User: Which surface does this 68-residue minibinder cover on its target, a bacterial DUF4259 domain-containing protein?

Target: MGAWSEDAFGNDAACDWSGEFLDNPGLEKVKQAIDIDLMSEDYLEYDDACAALVACEIIARLKGNWGKKSAYSEAIDNWVETSDIVPDKQLTNKAVDTIARIVGENSELRELWDEDGENVKWHFEMDNLLVRIND

Starting binder: QLAPNGRPLTREEEFLLYALDFAANHPSFDRAQYERMRAQIIERPGREPLSDEEIAEAYREIRKFLLQ

Model: Mainly a helix running from the target's Val120 to Arg132, which meets the binder's first and third helices. All structures and binding outcomes here are computed, not measured.

User: Do the binder replacements F15Y and A19V compromise binding relative to the start?

Model: Yes, severely, in the prediction. Both original residues sit in helix 1 against the target's Phe124, and the variant has no reliable binding pose. The added bulk may crowd that patch, though neither replacement can be blamed alone.

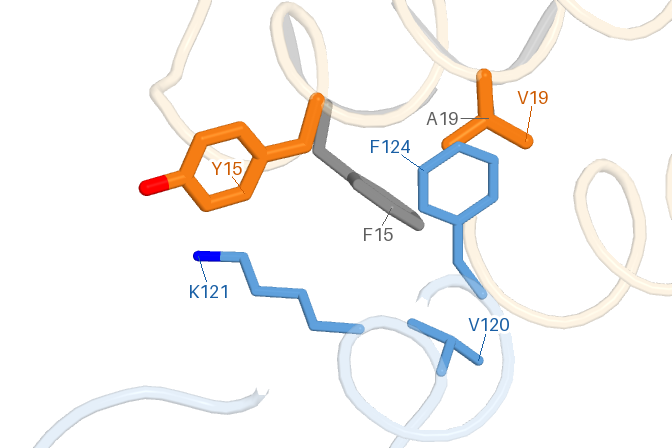
F15Y and A19V on the earlier pose near target Val120, Lys121 and Phe124, with old side chains gray, new ones orange and target residues blue. The close-ups each come from a single predicted structure, whose polar contacts are dashed; the description keeps to bonds found in a majority of the models.

User: Do Y18E and N25R reduce affinity?

Model: No, they raise predicted affinity, making this variant the current lead. In helix 1, Tyr18 rests on the target's Phe124, whereas Glu18 forms a salt bridge with the target's Lys68. Neither Asn25 nor Arg25 makes a steady contact. The bridge may help, but its contribution isn't isolated.

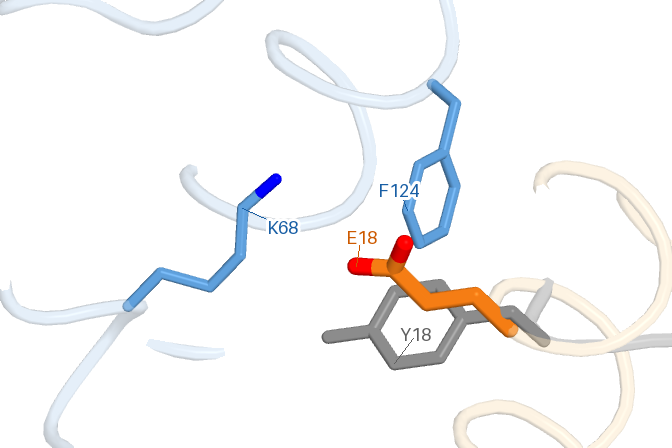
Y18E with target Lys68 and Phe124.

User: Estimate whether R63D with L67K improves, impairs or maintains binding.

Model: It likely impairs it. In helix 3, Arg63 pairs with the target's Asp127, where Asp63 sets acid against acid. Lys67, replacing a leucine that only grazes the target, bridges to Asp127 instead, but the pose shifts and this apparently fails to compensate.

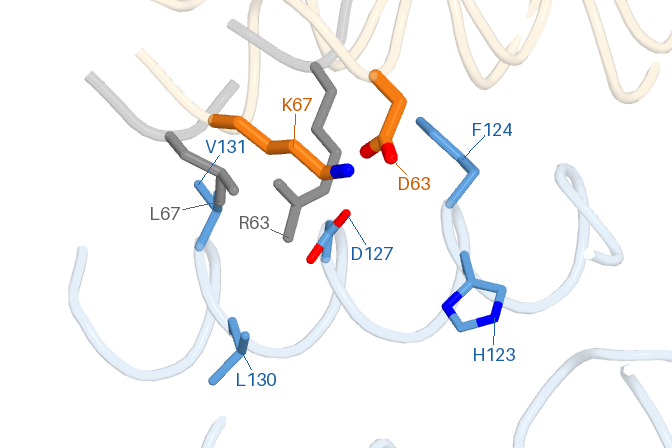
R63D and L67K with target Asp127 and its neighbors.

User: True or false: relative to the current lead, F22K with L67R would favor binding.

Model: False; it is predicted to disfavor binding strongly. The binder's Phe22 lies across target Phe124, Asn128, Val131 and Arg132, while Lys22 holds no steady contact. The binder sits differently, with Arg67 pairing with the target's Glu118.

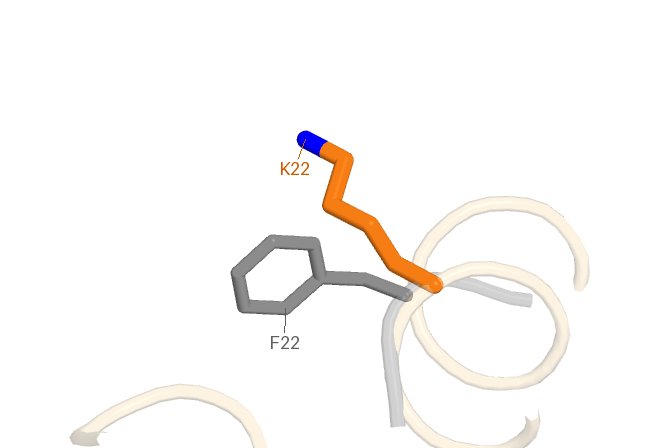
F22K, with the old binder laid onto the new pose.

User: True or false: F15R with Y59F strengthens binding.

Model: False; predicted binding gets weaker. The binder's Phe15 covers target Val120, Lys121 and Phe124, whereas Arg15 bridges to the target's Glu6 but brings positive charge near Lys121. Phe59 keeps ring packing without Tyr59's hydrogen bond to the target's Asp127. Either loss could matter.

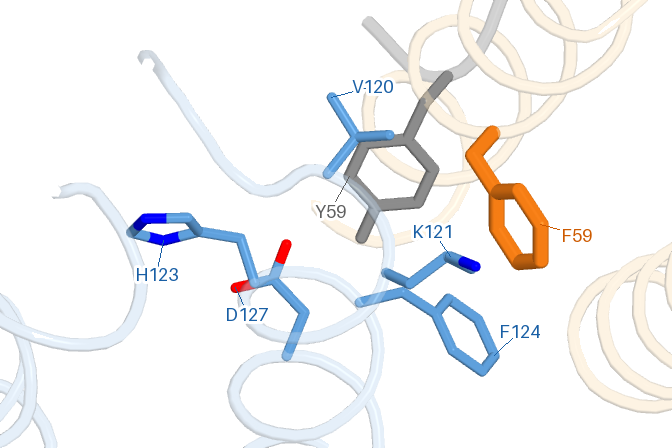
Y59F with target Val120, Lys121, Phe124 and Asp127.

User: Does A19T compromise binding?

Model: Yes, the predicted loss is large. Like Ala19, Thr19 touches the target's Phe124, though the binder's Glu18 loses its salt bridge. The contacts don't fully explain this; a branched side chain may fit poorly here, as A19V also suggests.

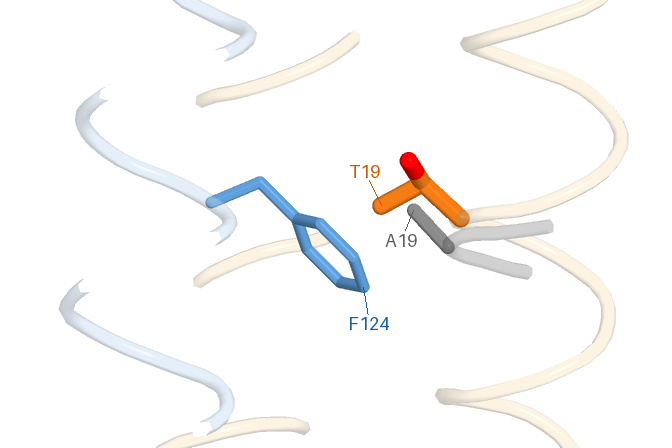
A19T with target Phe124.

User: Do F22V and R63Y reduce affinity?

Model: Yes, predicted affinity falls sharply, and no dependable pose emerges. The variant removes both a broad aromatic contact and the charge facing the target's Asp127, so their effects can't be separated.

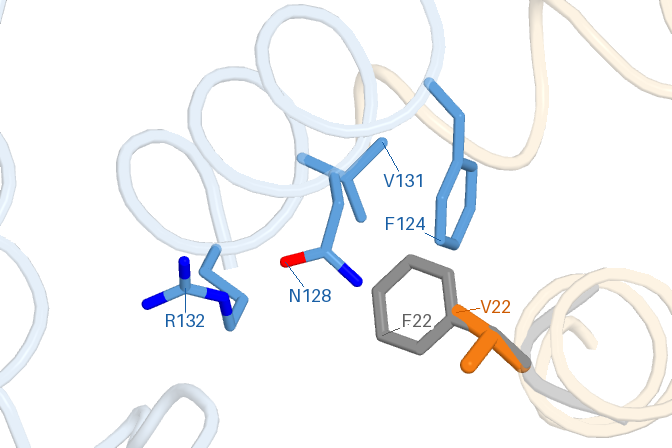
F22V on the earlier pose near target Phe124, Asn128, Val131 and Arg132.

User: Estimate the effect of R63H alone.

Model: It likely impairs binding greatly. The pose shifts, and His63 only brushes the target's Asp127. Shorter and mostly uncharged, histidine probably cannot replace arginine's salt bridge.

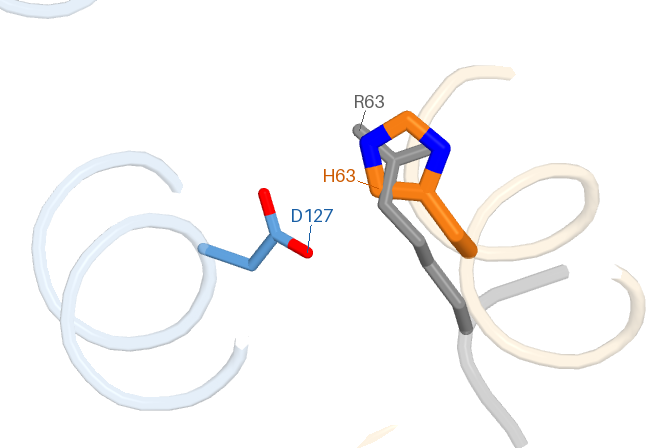
R63H with target Asp127.

User: True or false: F15Q with Y59L would favor binding.

Model: False; predicted binding is far worse, with no settled pose. Both original rings lie against target Val120 and Phe124. Polar glutamine presumably suits that greasy patch poorly, and leucine lacks tyrosine's hydroxyl, but their shares are unknown.

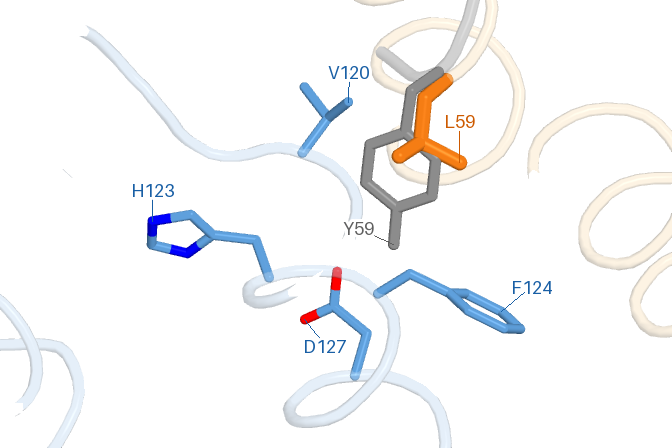
Y59L on the earlier pose near target Val120, Phe124 and Asp127.

User: True or false: I55L strengthens binding.

Model: True, predicted binding improves, and I55L joins Y18E and N25R in the current lead. In helix 3, Ile55 scarcely reaches the target's Val120, whereas Leu55 nestles against it, perhaps because it branches farther from the backbone. The binder's Glu18 loses its bridge to target Lys68, so that pairing seems dispensable.

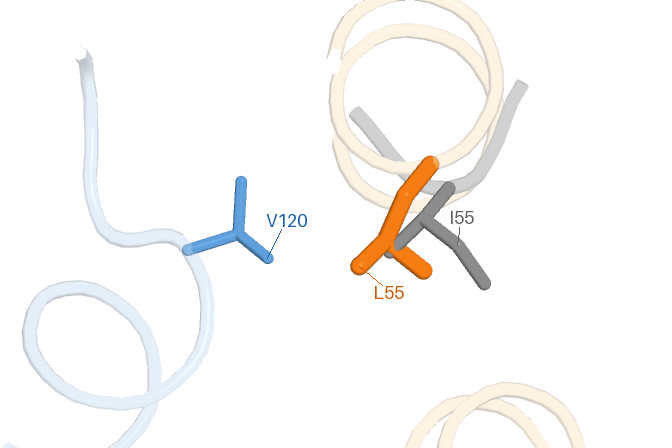
I55L with target Val120.

User: Does R25H compromise binding relative to this lead?

Model: No, it is predicted to roughly match it, and Arg25 stays. Arginine only skims target Val131 and Asp135, and histidine makes no lasting contact, so there seems little to lose.

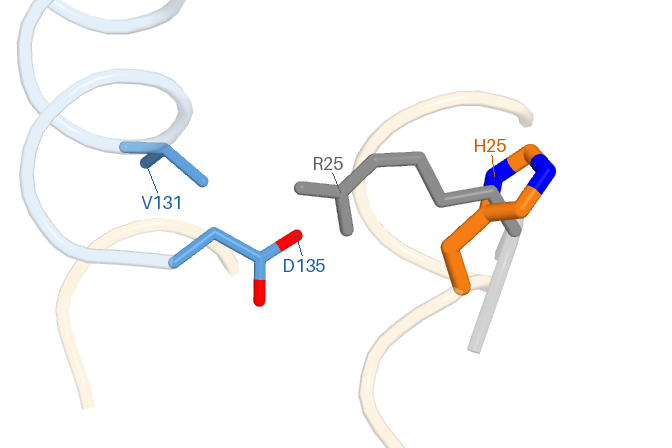
R25H with target Val131 and Asp135.

User: Do F22L and Y59F reduce affinity?

Model: Yes, a large drop is predicted. Leu22 meets target Val131 and Asn134, abandoning most of Phe22's patch, and Phe59 cannot hydrogen-bond to the target's Asp127. The binder slides, taking its Phe15 off target Val120 and Lys121.

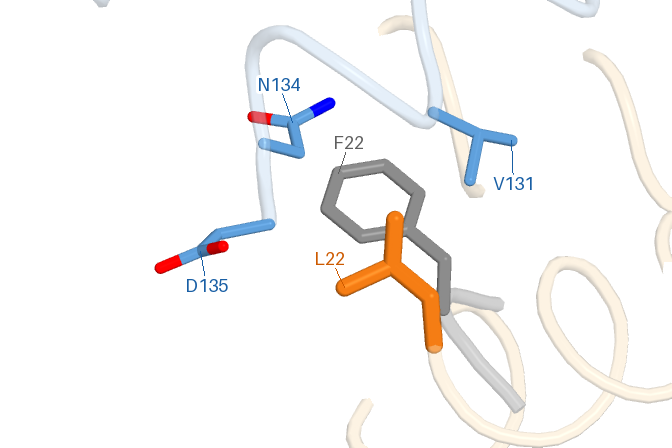
F22L near target Val131 and Asn134, with the old binder laid onto the new pose.

User: Would F22Y improve, impair or maintain binding?

Model: It likely impairs it badly. Tyr22 keeps none of Phe22's steady contacts, and the pose moves. The site around the target's Val131 may have no room or partner for a hydroxyl.

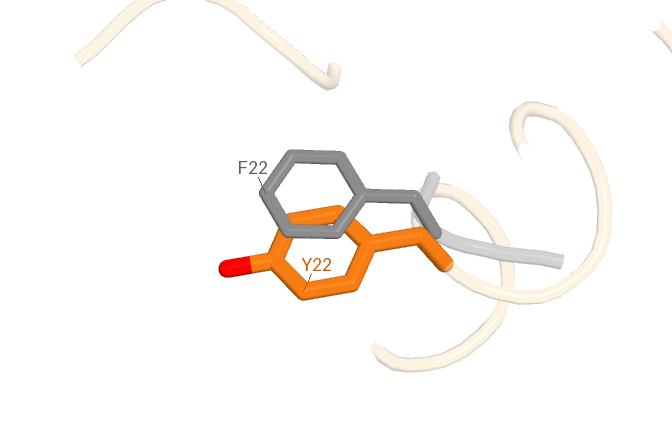
F22Y, with the old binder laid onto the new pose.

User: True or false: Y59F alone would favor binding.

Model: False; it is expected to disfavor binding heavily. Phe59 still touches target Phe124 and Asp127 but loses the hydrogen bond and leaves Val120 as the binder shifts. Only a hydroxyl is removed, suggesting that its bond to Asp127 holds the helices in register.

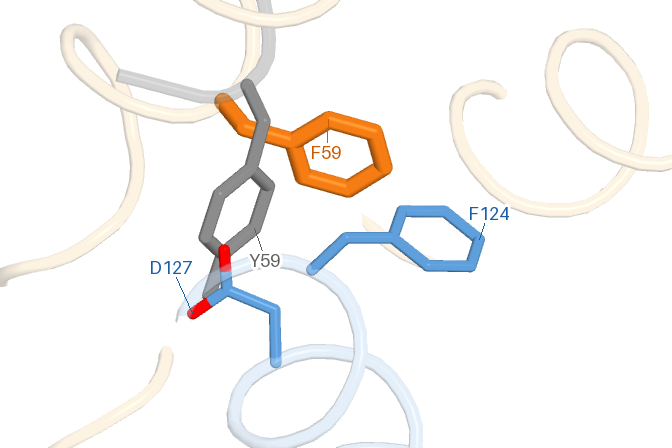
Y59F near target Phe124 and Asp127, with the old binder laid onto the new pose.

User: True or false: L55F strengthens binding.

Model: False; modelled binding is much weaker. Phe55 contacts the target's Val120 as leucine does, but the binder's Glu18 comes off target Phe124. The contacts leave the cause unclear; the ring may be too bulky.

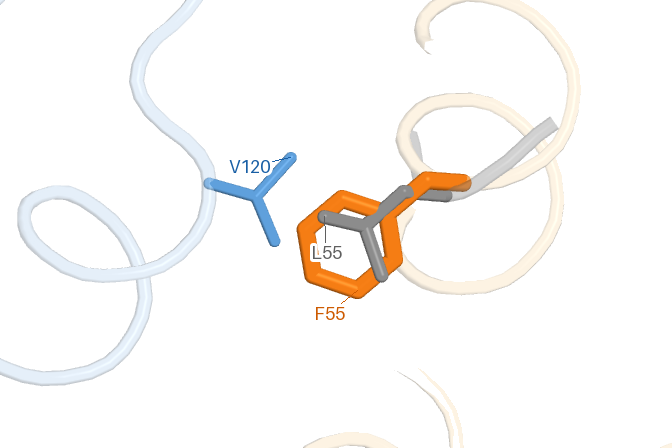
L55F with target Val120.

User: Do Y59D and L66M compromise binding?

Model: Yes, drastically, with no convincing pose predicted. Tyr59 and Leu66 both reach the target's Phe124 from helix 3. Aspartate removes a ring and could repel the target's Asp127, while methionine's own effect is unresolved.

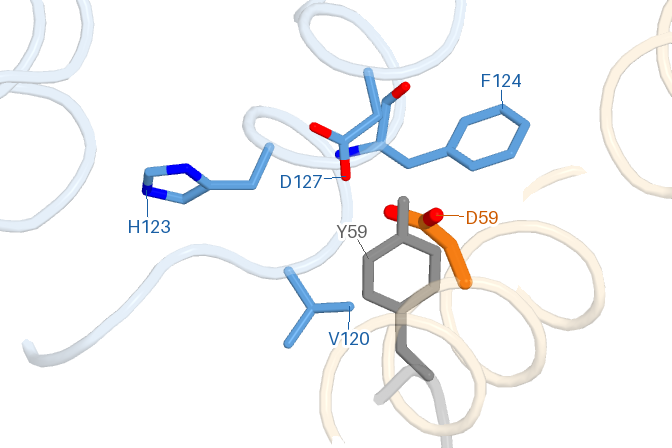
Y59D with target Val120, Phe124 and Asp127.

User: Does F15W reduce affinity?

Model: Yes, predicted affinity drops steeply. Trp15 keeps Phe15's partners, and the binder's Glu12 gains a salt bridge to target Lys121. However, the binder's Leu55 and Glu18 leave target Val120 and Phe124 respectively, suggesting that the larger ring props the surfaces apart.

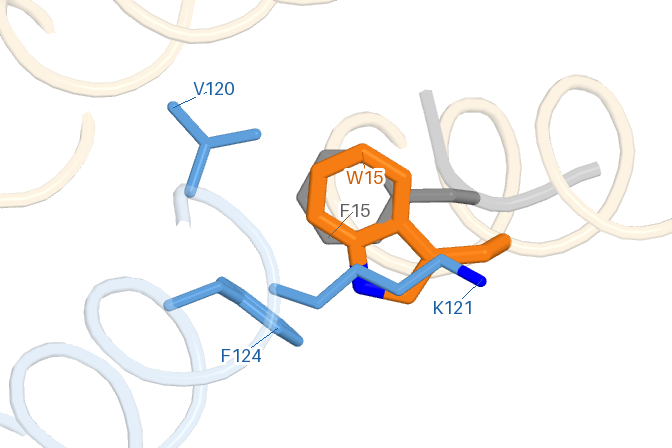
F15W with target Val120, Lys121 and Phe124.

User: Estimate the effect of L55V with L66A.

Model: It likely impairs binding. The two leucines lean on target Val120 and Phe124, whereas Val55 hardly reaches Val120 and Ala66 just grazes the target's Val131. Shortening both probably loosens helix 3's grip.

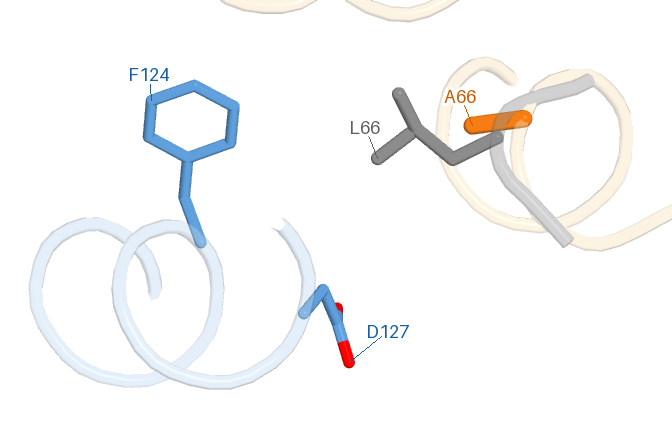
L66A with target Phe124 and Asp127.

User: Which variant is best overall?

Model: The one carrying Y18E, N25R and I55L, which has a confidently modelled interface and far better predicted binding than the start.

Final binder: QLAPNGRPLTREEEFLLEALDFAARHPSFDRAQYERMRAQIIERPGREPLSDEELAEAYREIRKFLLQ

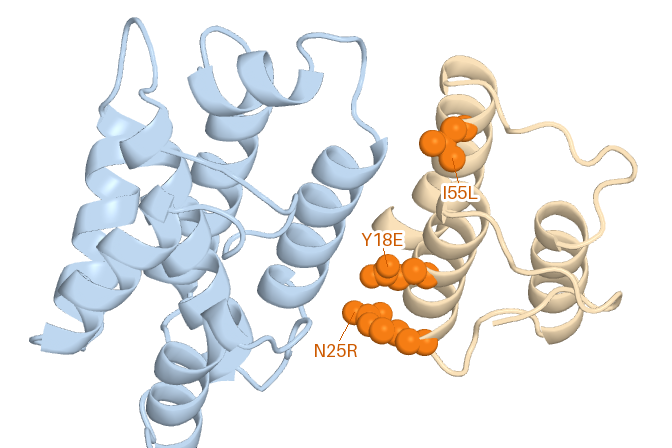
The final complex, target pale blue and binder pale orange, with side chains that differ from the start as orange spheres.

User: What does this target want from a binder?

Model: The predictions favor a closely fitted hydrophobic face over target Val120, Phe124 and Val131. On the binder, that means phenylalanine at 15 and 22, a small alanine at 19, leucine at 55 and probably leucine at 66, which changes only in paired replacements. They also favor two polar partners for the target's Asp127: Tyr59 for a hydrogen bond and Arg63 for a salt bridge. The binder's Glu18 and Arg25 are favored together, although histidine serves about as well at 25.

They disfavor extra bulk at binder positions 15, 19 and 55, an added hydroxyl at 22, a missing one at 59, and acidic side chains facing the target's Asp127.